The target is VV2_1464, a UPF0145 family protein from Vibrio vulnificus. Its site combines a helical surface, rich in hydrophobic side chains and bordered by basic ones, with an adjoining patch of strands and loop.

The target sequence is: MIVTTTQHIEGKKIIAYKGVIAGEAILGANLFKDLFAGIRDMVGGRSGTYERELERARTIAFQELEQKARELGANAIVGVDIDYEVLGQSNGMLMVSASGTAVVIE

The starting design is a three-helix minibinder of 75 residues: SFLDELIRIAEAALKRMIRDGGDDEGDRRDRRDFVSILERLRAASRMRGPNPALLRIADDHDRLMDRRERRAAAR

Predicted starting complex, target first:
């Protein structure tokens, strides 16, 4: 399945719009305080725990997005955007969300 | 990139601080200091090659969060 941030796919025609879809994943505890811990690992040439957890969350969000597109009978997703939101009373959670428009292309 | 992703996460954190944060002088100072850190991070992200400012930015952020946490605990 083609998944893209663009509104169109070069060489393809959108023949149906199936709806707006989203996928989400949540990362746990104290991410507000630890937000920049990943910078130190990056400067040190390491792939740290925070970076790996973000990659995992992003993967989960995209898997959910693609599953929802398949359930709508789409074969592509256009206009994909990733957003972040800090959640919880103590700002202890991060939601990673992916959204897009499920379409049929030919 | 990971740094661009961290900047977007920091932007989300700032929106939350603005929307849901308190309004005493300490809260306003913390928001101002976080805005400054975010602007420095954005500037650093536009530079090519190794950027020594990134460690200083991370240190300043940790000090800000420690101060903020201590103030919340004292309430």
């Amino acid at each position: 399945m083609i998944v893209t941030t663009t509104q169109h796919i070069e060489g393809k025609k959108i023949i149906a719009y199936k709806g707006v879809i989203a996928g989400e994943a949540i990362l746990g505890a104290n991410l507000f305080k630890d937000l920049f811990a990943g910078i130190r690992d990056m400067v040190g040439g390491r792939s740290g725990t925070y970076e790996r957890e973000l990659e995992r969350a992003r993967t989960i969000a995209f898997q959910e997005l693609e599953q929802k597109a398949r359930e709508l009978g789409a074969n592509a997703i256009v206009g994909v955007d990733i957003d972040y939101e800090v959640l919880g009373q103590s700002n202890g959670m991060l939601m990673v969300s992916a959204s897009g428009t499920a379409v049929v292309i030919e | 990139s990971f740094l661009d992703e961290l900047i977007r996460i920091a932007e989300a954190a700032l929106k939350r601080m603005i929307r849901d944060g308190g309004d005493d002088e300490g809260d306003r100072r913390d928001r101002r200091d976080f805005v400054s850190i975010l602007e420095r991070l954005r500037a650093a992200s536009r530079m090519r090659g190794p950027n020594p400012a990134l460690l200083r930015i991370a240190d300043d952020h940790d000090r800000l969060m420690d101060r903020r946490e201590r103030r919340a605990a004292a309430r």

Nothing here has been measured; the structures and all effects on binding are computed.

At the start, the binder's first helix lays Phe2, Leu6 and Ile9 along a surface that includes the target's Leu35, Tyr50, Leu54 and Tyr84. Its second helix touches target Phe36, and its third runs past target Val43, Arg40 and Lys33.

The first candidate is E5S/N51E. Binder Glu5, in the first helix, lies against target Leu54 and Tyr84, hydrogen-bonds to that tyrosine and forms a salt bridge with Arg58, while binder Asn51, in the third helix, has no lasting contact. Predicted affinity rises, and the pair becomes the baseline. Ser5 retains only a hydrogen bond to target Arg58, and the new Glu51 rests on target Val43. That added packing may help, but the two substitutions arrive together, so neither can take the credit alone.

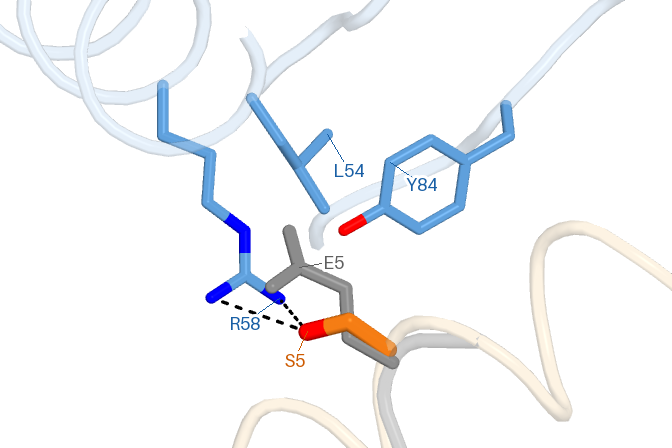
E5S beside target Leu54, Arg58 and Tyr84, with the old side chain in gray, the new one in orange and target residues in blue. The close-ups each come from a single predicted structure, whose polar contacts are dashed; the text follows the consensus of the predictions, so the two can differ.

S36D changes a serine in the binder's second helix that makes no regular contact with the target. The substitution is predicted to be tolerated, without gain, and the baseline stays. The aspartate finds no partner either, which probably explains why the extra charge matters so little.

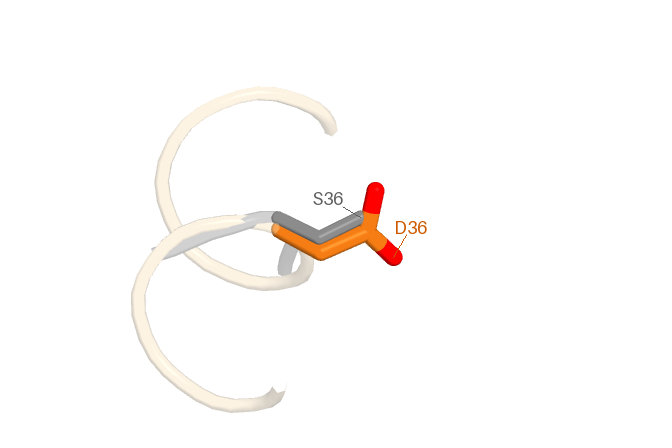
S36D, with no target residue near enough to draw.

I9W/M65D replaces binder Ile9, seated among target Leu35, Leu54, Tyr84 and Leu94, and Met65, which reaches target Phe32 from the third helix. Predicted affinity falls steeply, and the binder can no longer be placed reliably. Tryptophan may overfill the pocket, aspartate may be a poor neighbor for an aromatic ring, or both.

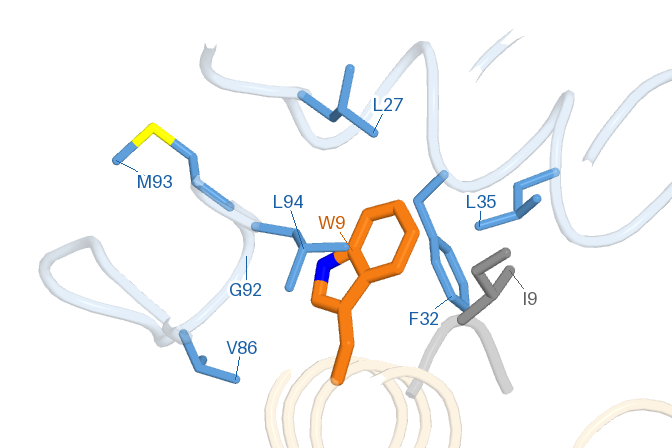
I9W, with the old binder laid onto the new pose, among target residues including Phe32, Leu35, Val86 and Leu94.

F34Y adds a hydroxyl to a second-helix phenylalanine that has no persistent target contact in this baseline. Predicted affinity is essentially unchanged, so the phenylalanine stays. The tyrosine only grazes target Phe36, apparently too lightly to matter.

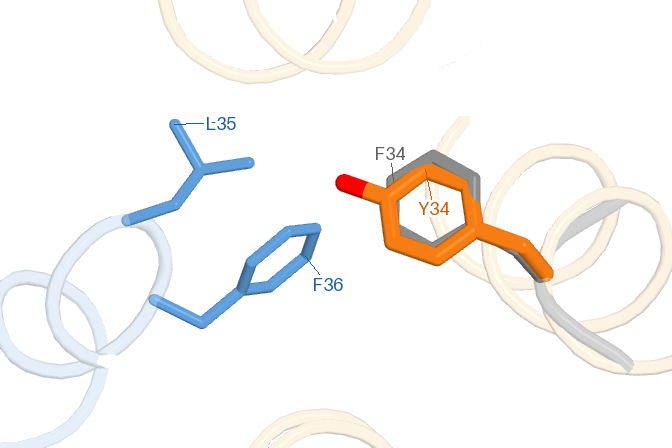
F34Y near target Leu35 and Phe36.

M17L alters a first-helix methionine that does not consistently reach the target. It is computed to be slightly favorable and joins the baseline. The leucine meets target Phe32, and binder Met65 picks up a contact with target Lys33. A little more hydrophobic cover for the aromatic ring could account for the small gain.

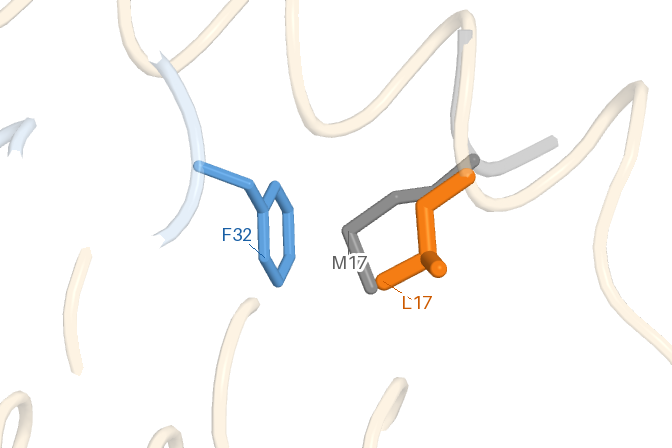
M17L beside target Phe32.

E51D shortens the binder glutamate that rests on target Val43. Predicted affinity decreases. Aspartate still touches the valine, while at a distance binder Phe2 loses target Met42 and binder Arg16 exchanges hydrogen-bond partners. Since the charge is the same, glutamate's longer reach or greater helix propensity may be what counts.

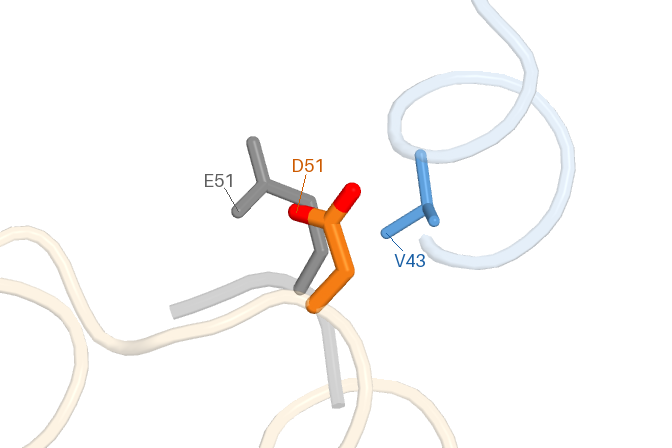
E51D beside target Val43.

I9V removes a carbon from the binder isoleucine lodged among target Leu35, Leu54, Tyr84 and Leu94. This is computed to be unfavorable. Valine keeps all those neighbors and also touches Leu31, but presumably fills the space between them less snugly. Binder Arg8 also loses a salt bridge to target Asp81, and binder Arg16 lets go of target Asn91.

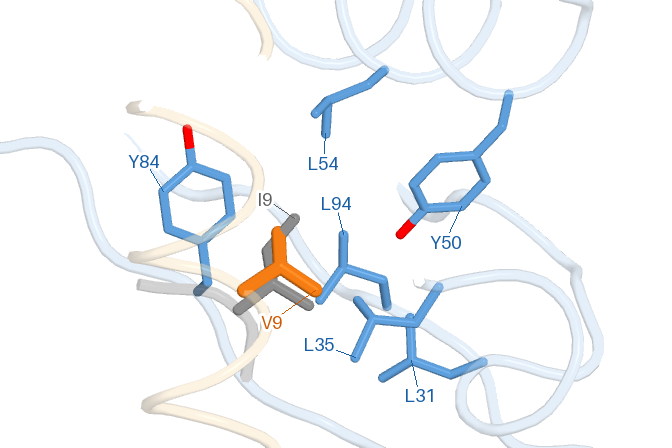
I9V among target Leu31, Leu35, Tyr50, Leu54, Tyr84 and Leu94.

In E69Y, the residue replaced is a third-helix glutamate salt-bridged to target Lys33. Predicted affinity falls. The tyrosine settles on nothing in the target, so the likely cost is a charge pair given up without compensation.

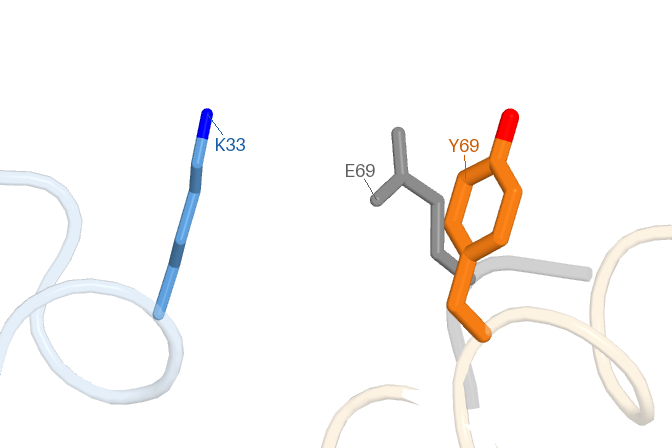
E69Y near target Lys33.

S5E/E51N restores two starting residues, replacing the serine hydrogen-bonded to target Arg58 and the glutamate on target Val43. The reversal is predicted to be severely damaging. Binder Glu5 recovers its salt bridge and its contacts with target Leu54 and Tyr84, while Asn51 leaves the valine. The richer contacts at position 5 are thus a poor guide to the result, though the two positions again cannot be separated.

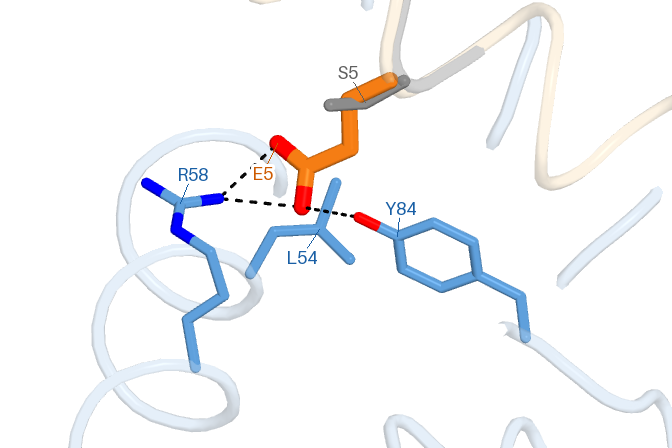
S5E beside target Leu54, Arg58 and Tyr84.

H61L/D62Y changes neighbors in the binder's third helix: a histidine lying against target Phe36 and an aspartate paired with target Arg40. Predicted affinity decreases sharply, and no trustworthy binding arrangement emerges. Removing an acidic partner of the arginine is a plausible cause, although the loss of the histidine ring may contribute too.

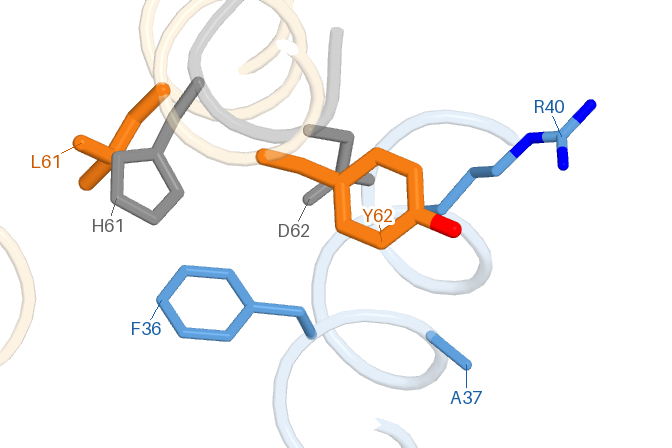
H61L/D62Y, with the old binder laid onto the new pose, near target Phe36, Ala37 and Arg40.

L6A trims a first-helix leucine that contacts target Leu35, Phe36 and Ile39. Predicted affinity increases slightly, making this the new baseline. Alanine still touches Leu35 and Ile39. Binder Phe2 and Leu54 now reach that isoleucine as well, and the backbone of binder Ala58 hydrogen-bonds to target Arg40, although binder Leu17 leaves target Phe32. A small, helix-favoring residue may let the surrounding surfaces settle together.

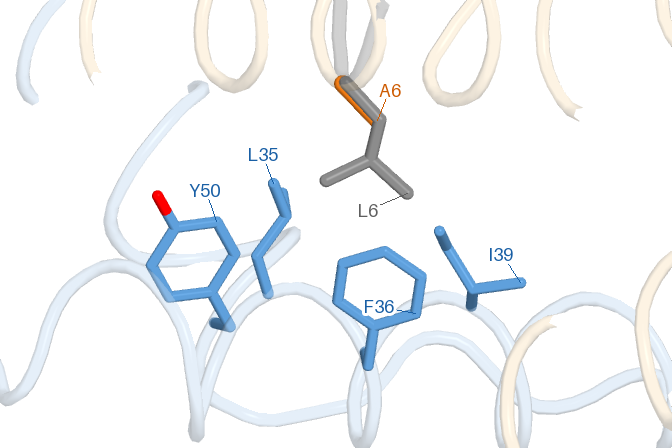
L6A among target Leu35, Phe36, Ile39 and Tyr50.

H61F exchanges the binder histidine, now touching both target Phe32 and Phe36, for a nonpolar ring. The substitution is predicted to be damaging. Phenylalanine meets the same two partners, but binder Ile9 loses target Leu35 and binder Ile37 loses target Phe36. The larger ring may disturb the packing around it.

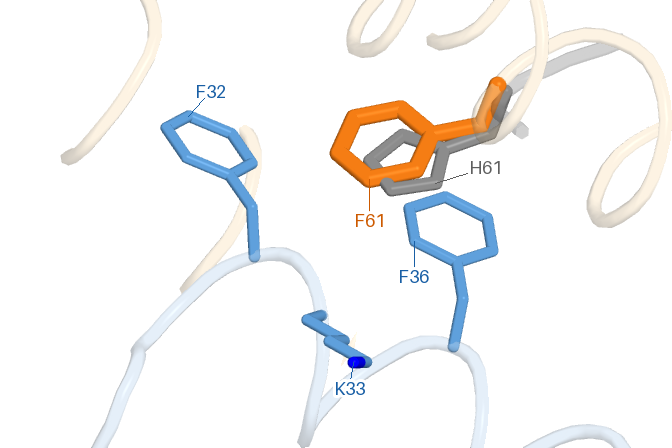
H61F beside target Phe32, Lys33 and Phe36.

F2K puts lysine near the start of the first helix, where phenylalanine spans target Gly38, Ile39, Met42, Tyr50, Glu51 and Leu54. Predicted affinity falls a long way, leaving the binder's placement uncertain. A flexible, charged chain probably cannot stand in for a broad ring on this largely nonpolar patch.

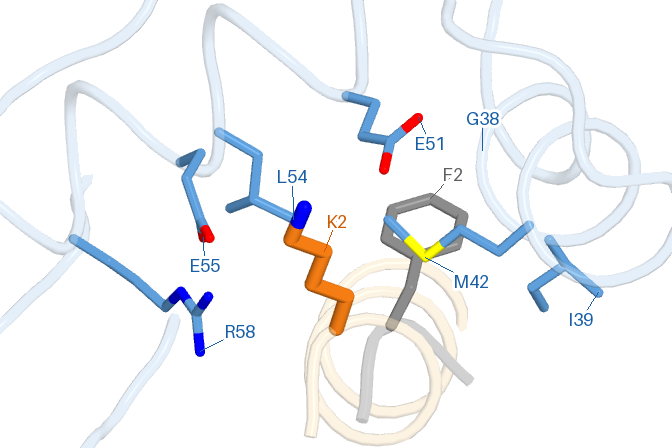
F2K among target residues including Gly38, Ile39, Met42, Glu51 and Leu54.

A6V enlarges the binder alanine facing target Leu35 and Ile39. This candidate is computed to be unfavorable. Valine keeps both contacts, while binder Phe34 and His61 lose target Phe32. Size alone is an unlikely explanation, since the larger leucine is only slightly behind alanine; valine's branching next to the backbone may suit this helical position poorly.

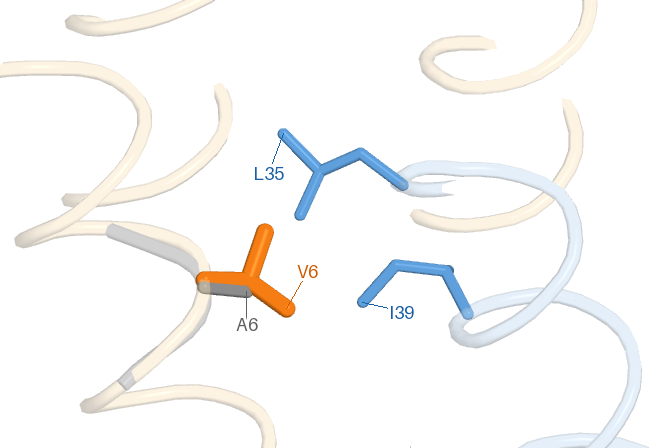
A6V beside target Leu35 and Ile39.

I9V returns on the baseline carrying Ala6, where the isoleucine touches target Leu31, Leu35, Leu54, Tyr84 and Leu94. Predicted affinity probably decreases, though the result is less certain this time, and isoleucine stays. Valine has the same neighbors, so looser filling is again only an inference.

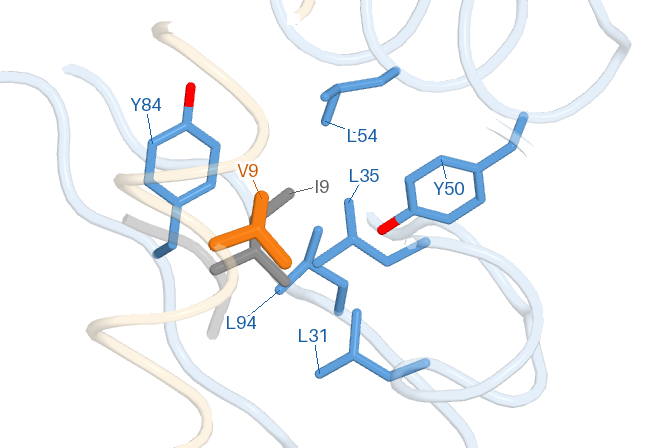
I9V surrounded by target Leu31, Leu35, Tyr50, Leu54, Tyr84 and Leu94.

E51F/L54F places two rings in the third helix, where binder Glu51 touches target Val43 and binder Leu54 touches target Ile39 and Val43. The pair is computed to be strongly unfavorable. Both rings contact the valine, but position 54 loses the isoleucine, and the hydrogen bond from binder Ala58 to target Arg40 disappears. Crowding, loss of the glutamate or both could be responsible.

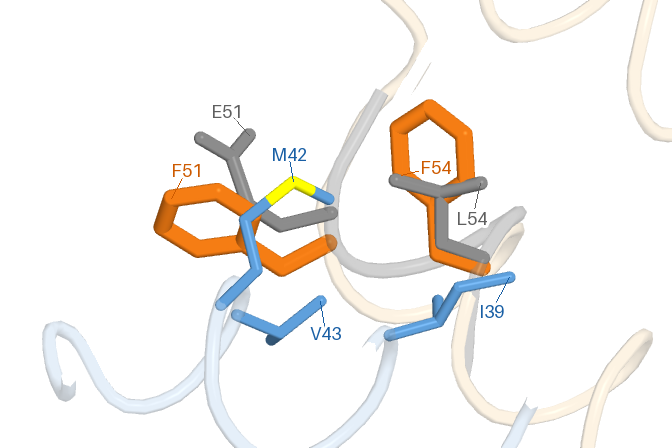
E51F/L54F near target Ile39, Met42 and Val43.

E51L changes only the binder glutamate on target Val43. Predicted affinity falls sharply. Leucine maintains that contact, and although binder Leu54 slips off target Ile39, the contacts hardly explain so large an effect. Taken with the other variants here, it suggests that glutamate's charge and length both matter.

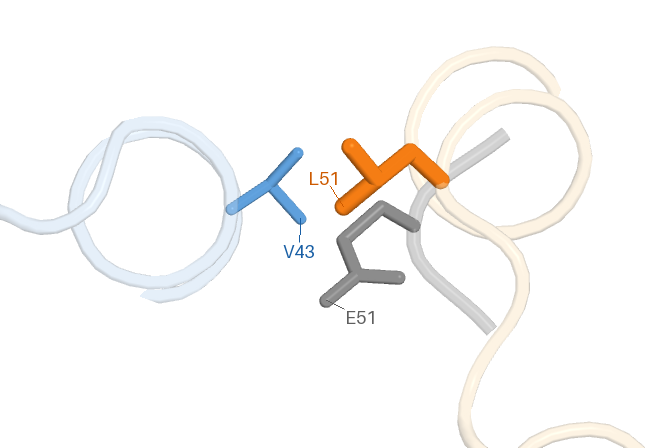
E51L beside target Val43.

The best design overall carries E5S/L6A/M17L/N51E. Its predicted affinity is far above that of the starting design, and its interface is modelled with moderate confidence.

Its sequence is: SFLDSAIRIAEAALKRLIRDGGDDEGDRRDRRDFVSILERLRAASRMRGPEPALLRIADDHDRLMDRRERRAAAR

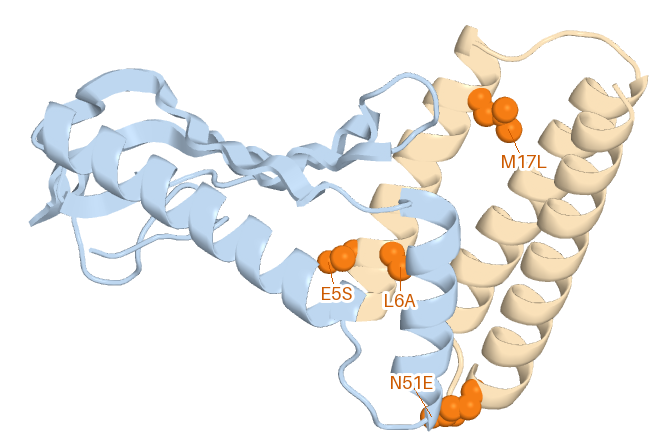
The final complex, with the target in pale blue, the binder in pale orange and the side chains that differ from the start as orange spheres.

Against this target, the predictions favor a first helix with closely fitted hydrophobic side chains: phenylalanine at position 2 over the target patch around Met42 and Tyr50, isoleucine at 9 between target Leu35 and Tyr84, and, by a small margin, alanine at 6. Polar contacts flank these in the model, with binder Arg8 pairing with target Asp83 and binder Arg16 bonding to the target backbone at Val86 and Gly88, though neither arginine is varied. Binder Ser5 and Leu17 are carried forward but have no stable contact in the final complex.

On the third helix, the predictions favor glutamate at 51 beside target Val43 and histidine at 61 against target Phe32 and Phe36. They also support keeping leucine at 54 and acidic residues facing target Arg40 and Lys33, although the evidence at 54 and 62 comes from paired substitutions, and the Lys33 salt bridge is absent from the final model. They argue against lysine at 2, valine at 6 or 9, and shorter or nonpolar replacements at 51. Hydrophobic as the site is, no candidate that introduces an aromatic side chain raises predicted affinity.